Designing a minibinder against a DUF86 domain-containing protein

The target is a DUF86 domain-containing protein, and the binder is a helical miniprotein of 68 residues.

Target sequence: MKRNYLLYLDDILKSIQKIETFTAGYDFERFKTDDKTVSACVRELEVIGEATKQIPDEIASKYLQIPWSLMAKMRDKLIHWYFEIDEEIVWKVITEQFPTLKMQIEVMKKELIEDKS

Starting binder: SSAETAVPGKPFLELLYRTLVRKKGPSKEDIEELIEIAEEFLEEYEDELSEEDREMVEEIIEDLEKML

The predicted pose of the binder on its target:
């Protein structure tokens, strides 16, 4: 599929938006005690990591400000390592990384579409 | 241009680190792999990392090495 990477960028954006919906109006204390929401957010982090692995290196290399390698490794390690989730760090990823990441991917998608014409 | 808020991947690296250290009995291979990931992060983002962020990642590596 020549342009299927745009669908994977959309998948990343959709998962970020789902997390924003899940945590709308939350503070950390509410997030920490809401096991269902924490689990749903972790699931979406795995989806983001999986979609990231599908982005061709030739495309990803044009947007090095996006931490592609760490995002992809996140999925593999979250599945592979037997662990309890650190709610504080998940919250930190959602609140500190995702606003910038969302904007960067939206810009990337817009630029890739415009370069076509 | 909020360049300082765009430190790439720092929270993701922190997530990986915290996830590993909360695991009961992480293997030597898991610890060594995360050290490699953190070292690659330092190299990849050498020019973008603040001194504070670099020190944080170096502390993560040091802590992981002590776990070996």

The site is mostly helical. It has a hydrophobic patch around the target's Pro67, Leu70, Met71, Met74 and Val93, bordered by Gln97, Lys73, Lys77, Lys92, Trp81 and an acidic stretch from Glu84 to Glu88. The binder lays its first helix along this surface, with its second helix at the edge. All structures and binding outcomes here are computed, not measured. Mutations are always in the binder, and each candidate is compared with the baseline, the best design up to that point.

The first candidate combines Phe12Ile and Lys23Leu, which are predicted to help binding. Ile12 stays against the target's Met71 and Met74, giving up Pro67 and Phe98 but reaching Leu70. Leu23, in the loop between the binder's helices, keeps the lysine's contact with the target's Trp81 and adds Glu84. A compact side chain may fit the patch better, or leucine may suit the tryptophan, but the two effects cannot be separated. Both mutations enter the baseline.

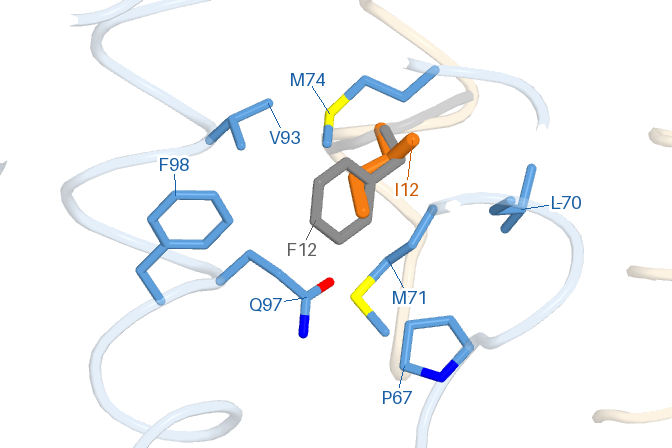
Phe12Ile near the target's Leu70, Met71 and Met74, with the old side chain gray, the new one orange and target residues blue. Throughout, dashed lines are the polar contacts of just the one model drawn; the text follows the consensus of the predictions, so the two can differ.

With Glu14Asp and Leu16Ala, predicted recognition of the target is far poorer. In the baseline, Glu14 forms a salt bridge with the target's Lys92, and Leu16 lies against its Lys77. Both replacements are shorter and could fall short of those partners, but no reliable binding mode emerges to check this. The baseline stays.

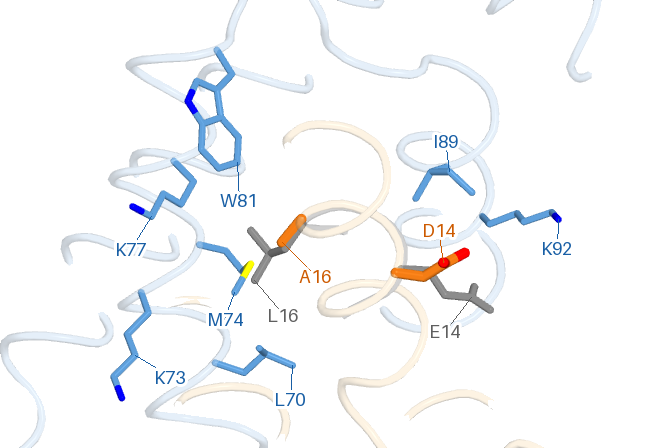
Leu16Ala and Glu14Asp, with target residues including Lys77 and Lys92.

In the Pro8Met variant, the modelled interaction is essentially preserved. Proline rests on the target's Gln65 and Pro67, whereas methionine only grazes Pro67, Leu70 and Gln97. The longer side chain apparently finds no snug seat here, and the mutation is not kept.

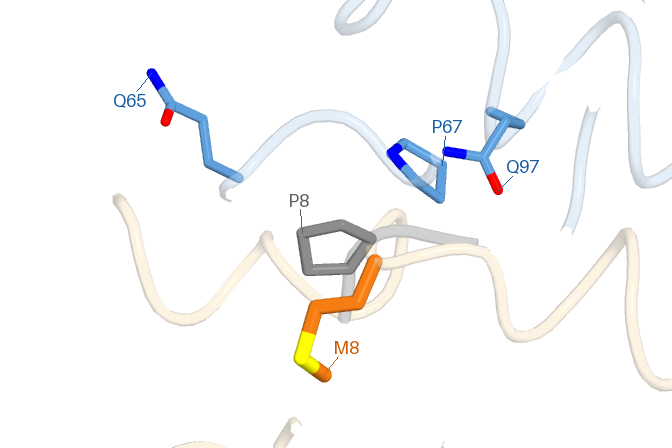
Pro8Met beside the target's Gln65, Pro67 and Gln97.

Leu16Ala together with Asp30Arg is predicted to hurt binding badly. The complex is too uncertain to read new contacts from. Alanine removes most of the side chain that meets the target's Lys77, and arginine puts a positive charge where Asp30 pairs with that same lysine. Leu16Ala is now common to two large setbacks, which makes it suspect without isolating it. Neither mutation is retained.

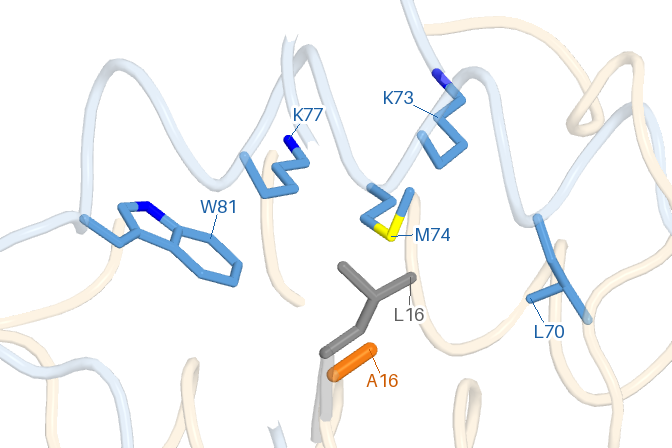
Leu16Ala laid onto the earlier design's pose, near the target's Met74, Lys77 and Trp81.

For Asp30Phe alone, computed recognition is poorer. The aspartate, on the second helix, touches the target's Trp81 as well as pairing with Lys77. An aromatic ring might look like a natural partner for tryptophan, but it adds bulk and removes the charge, and the model settles on no convincing complex. Asp30 stays.

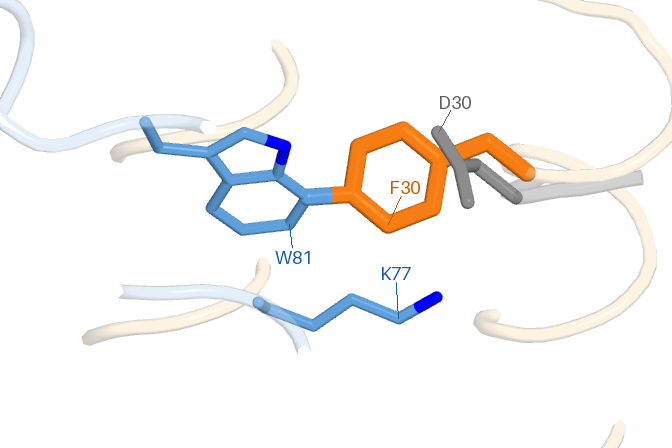
Asp30Phe beside the target's Lys77 and Trp81.

Gly9Val weakens the predicted interaction. The glycine backbone hydrogen-bonds to the target's Gln97, so the helix passes close to the surface here. A branched side chain could obstruct that approach, although the variant's placement is too doubtful to confirm a clash. The baseline keeps glycine.

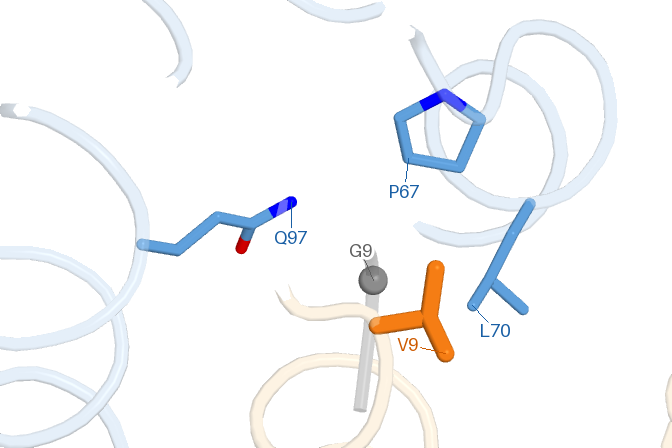
Gly9Val near the target's Pro67, Leu70 and Gln97.

Thr5Ala with Pro8Met is predicted to help binding greatly. Thr5 has no stable contact, whereas Ala5 nestles against the target's Gln65, Ile66 and Pro67 and makes a backbone-to-backbone hydrogen bond with Gln65. Met8 now lies on the target's Pro67, Gln97 and Leu101. Since Pro8Met alone changes little, Thr5Ala appears necessary for this gain, perhaps because a small, helix-friendly residue lets this end move in and seat the methionine. Alanine is not tested alone, so the two may cooperate. Both are carried forward.

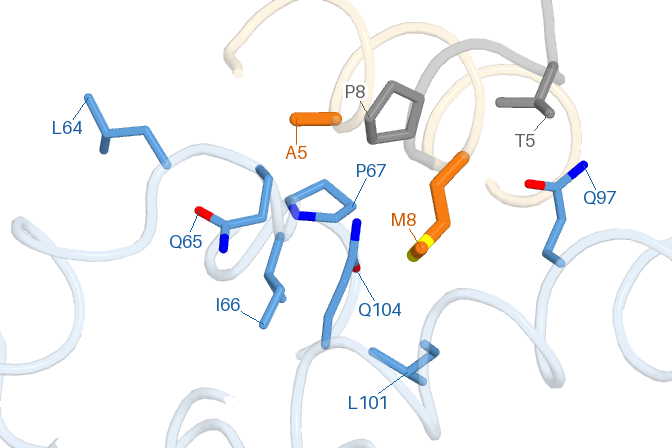
Pro8Met and Thr5Ala, with the target's Gln65, Ile66, Pro67, Gln97 and Leu101.

With Arg22Lys and Glu33Gln, predicted recognition is intact. Lys22 gives up the arginine's salt bridges to the target's Asp86 and Glu87, but still hydrogen-bonds to the backbone of the adjoining loop. Gln33 replaces a salt bridge to the target's Lys77 with a hydrogen bond. These polar substitutes seem adequate, but offer no gain and are not adopted.

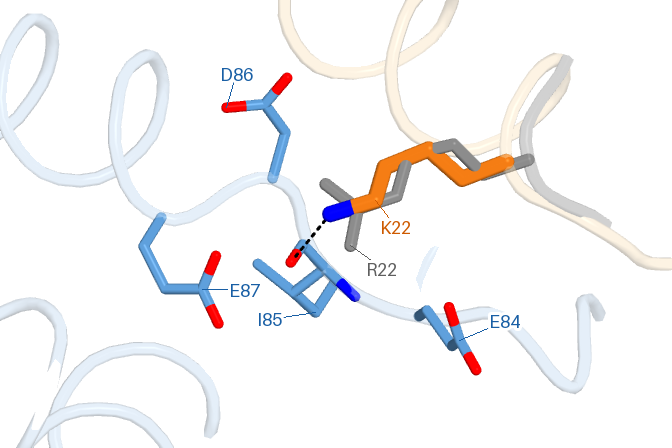
Arg22Lys beside the target's Glu84, Ile85, Asp86 and Glu87.

Ser2Asn leaves the modelled interaction about the same. Either residue merely brushes the target's Leu64, so this position probably contributes little. Serine remains.

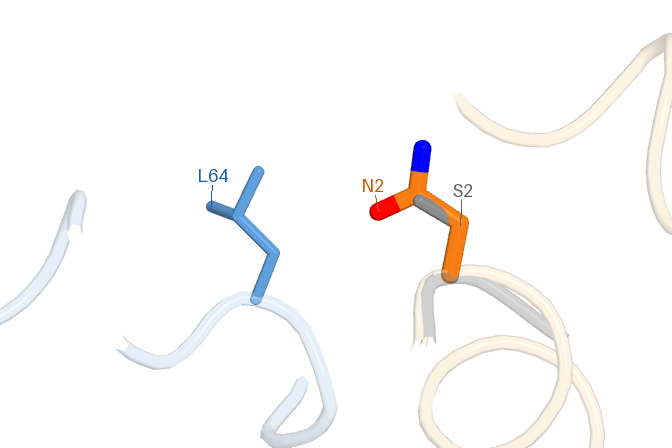
Ser2Asn near the target's Leu64.

The pair Val7Asp and Leu34Asn is expected to hurt binding. Position 7 only skims the target's Gln97 before and after, and position 34 goes from no steady contact to a faint one with Trp81. Elsewhere, the binder's Leu16 loses the target's Met74, and Thr19 loses Ile85. The mutated residues' own contacts explain little, though replacing hydrophobic side chains could loosen the binder's fold. The pair is dropped.

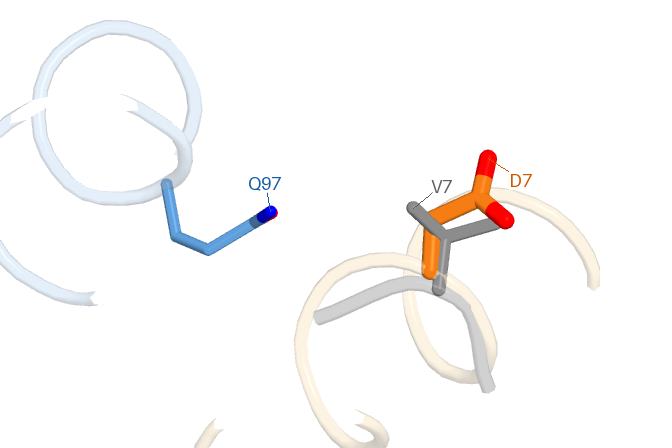
Val7Asp near the target's Gln97.

In the Ser1Leu and Arg18Phe variant, predicted recognition is poorer. Position 1 loses only marginal contacts. Phe18 still lies on the target's Asp86 and Ile89, but cannot reproduce the arginine's salt bridges to Asp86 and Glu88. Lost charge pairing is the likelier cause, though it is not tested separately. The baseline is unchanged.

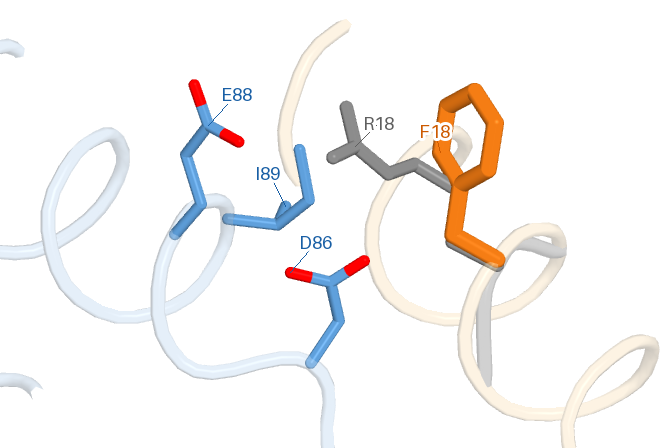
Arg18Phe beside the target's Asp86, Glu88 and Ile89.

Pro11Asp strengthens the computed interaction. Proline simply rests against the target's Lys92 and Gln97, while aspartate adds a salt bridge to the former and a hydrogen bond to the latter. The binder's Met8 also extends its contacts to the target's Met71 and Phe98. These gains seem to outweigh two like-charge approaches, from Asp11 to the target's Glu96 and from the binder's Lys10 to Lys92. Removing a proline may help the helix too. Asp11 joins the baseline.

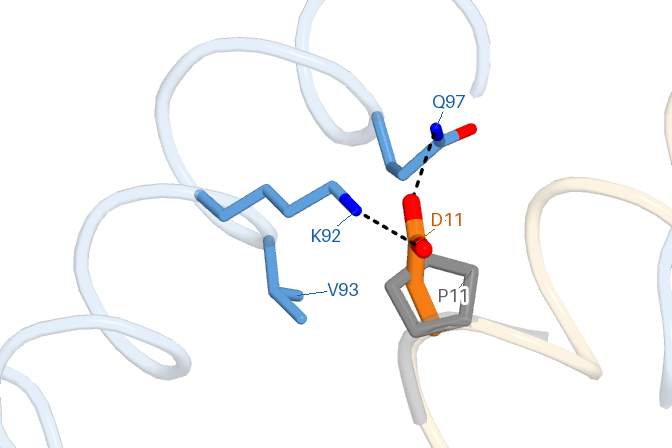
Pro11Asp with the target's Lys92, Val93 and Gln97.

Thr19Met plus Asp30Glu seems not to matter for predicted binding. Met19 keeps the target's Trp81 and Ile85 and trades Glu84 for Leu78, while Glu30 adds a hydrogen bond to Trp81. However, the binder's Glu14 loses its salt bridge and Arg22 loses a backbone hydrogen bond, so gains and losses may cancel. Neither mutation is taken up.

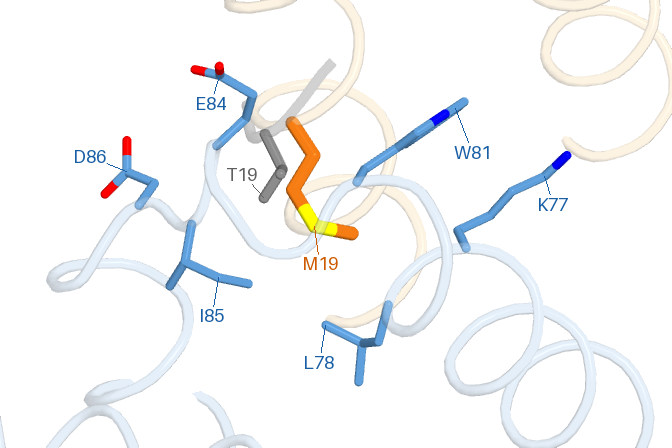
Thr19Met near the target's Leu78, Trp81, Glu84 and Ile85.

With Ser1Thr and Asp11Glu, modelled recognition is poorer. Position 1 remains peripheral. Glu11 keeps the hydrogen bond to the target's Gln97 and stays near the like charge of Glu96, but no longer forms the salt bridge with Lys92. This suggests that length matters as well as charge, with the caveat that two residues change. The baseline keeps Ser1 and Asp11.

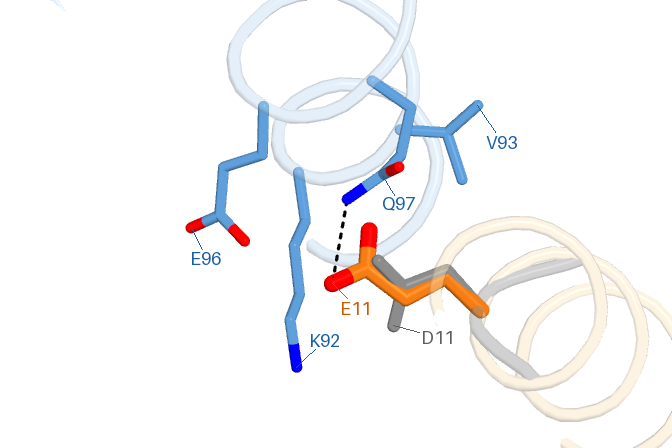
Asp11Glu among the target's Lys92, Val93, Glu96 and Gln97.

Met8Gly with Ile12Tyr greatly weakens the predicted interaction. Glycine gives up the methionine's packing on the target's Met71, Phe98 and Leu101 and hardly reaches Pro67 or Gln97. Tyr12 covers much the same ground as the original phenylalanine, but brings a hydroxyl to a hydrophobic surface. Lost packing, a more flexible helix and the polar ring could all contribute. Both mutations are discarded.

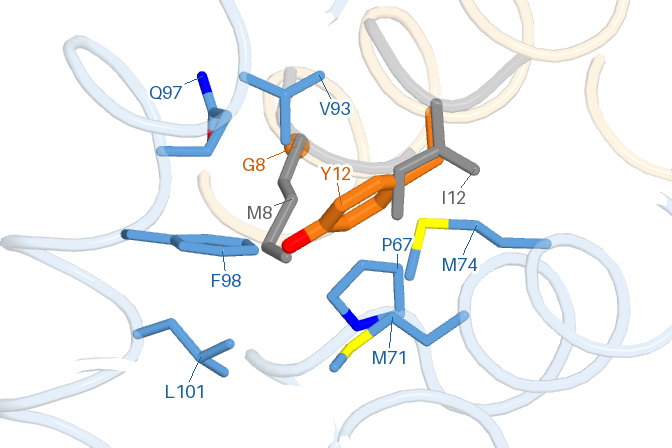
Ile12Tyr and Met8Gly, with the target's Pro67, Met71, Met74, Phe98 and Leu101.

Met8Gln by itself is predicted to hurt binding. Glutamine is similar in length and hydrogen-bonds to the target's Gln104 and the backbone of Gln97, but it loses Met71, Phe98 and Leu101. With Ala5 in place, hydrophobic packing here appears to be worth more than those polar bonds. Met8 stays.

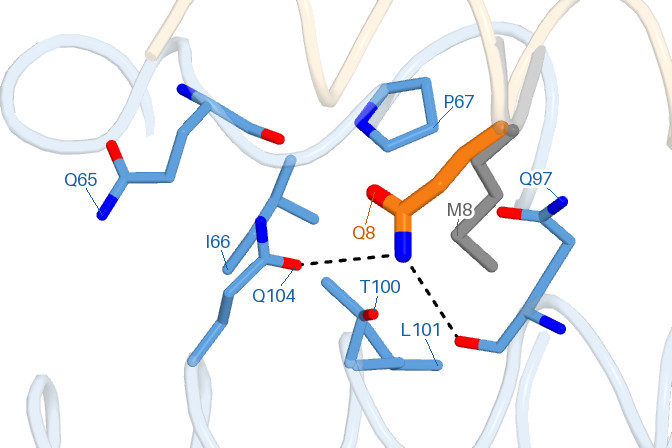
Met8Gln near the target's Pro67, Gln97, Leu101 and Gln104.

For Leu16Val with Arg22Met, predicted recognition is far poorer. Val16 keeps the target's Met74 and Lys77 but trades Lys73 for Trp81. Met22 still touches the acidic loop, without any of the arginine's salt bridges or backbone hydrogen bonds. At the far end, the binder's Ala5 loses its hydrogen bond to Gln65, hinting that the whole helix shifts. Either mutation could be responsible, and neither is kept.

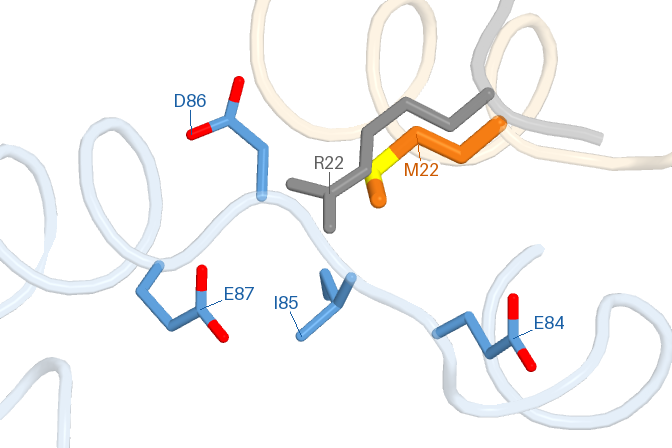
Arg22Met beside the target's Glu84, Ile85, Asp86 and Glu87.

The best design overall is the Pro11Asp candidate, which carries Thr5Ala, Pro8Met, Pro11Asp, Phe12Ile and Lys23Leu. Its interface is modelled with confidence, and it is predicted to bind far better than the starting design.

Final binder: SSAEAAVMGKDILELLYRTLVRLKGPSKEDIEELIEIAEEFLEEYEDELSEEDREMVEEIIEDLEKML

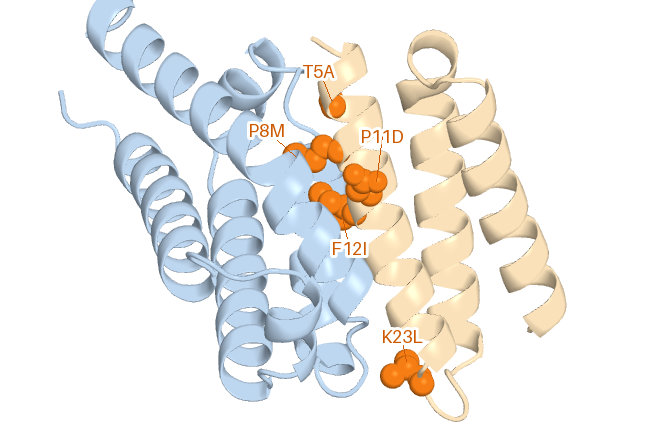
The final complex, with the target pale blue, the binder pale orange and side chains that differ from the start as orange spheres.

For this target, the predictions favor a first helix that fits closely at one end. That means a small Ala5 against the target's Gln65 to Pro67, Gly9 left without a side chain, and hydrophobic Met8 reaching Met71, Phe98 and Leu101. They also favor aliphatic residues at binder positions 12, 16 and 23, covering the target's Leu70, Met74, Lys77 and Trp81, although that evidence comes from paired mutations.

Around this core, the favored pattern is complementary charge. The binder's Asp11 and Glu14 face the target's Lys92, and Arg18 and Arg22 face its acidic stretch, with lysine apparently tolerated at 22. Position 30 does best with an acidic residue beside the target's Trp81. The predictions argue against bulk at 9, a polar residue at 8 and phenylalanine at 30. More tentatively, they argue against shrinking Leu16, lengthening Asp11, making 18 or 22 hydrophobic, and making 7 and 34 polar.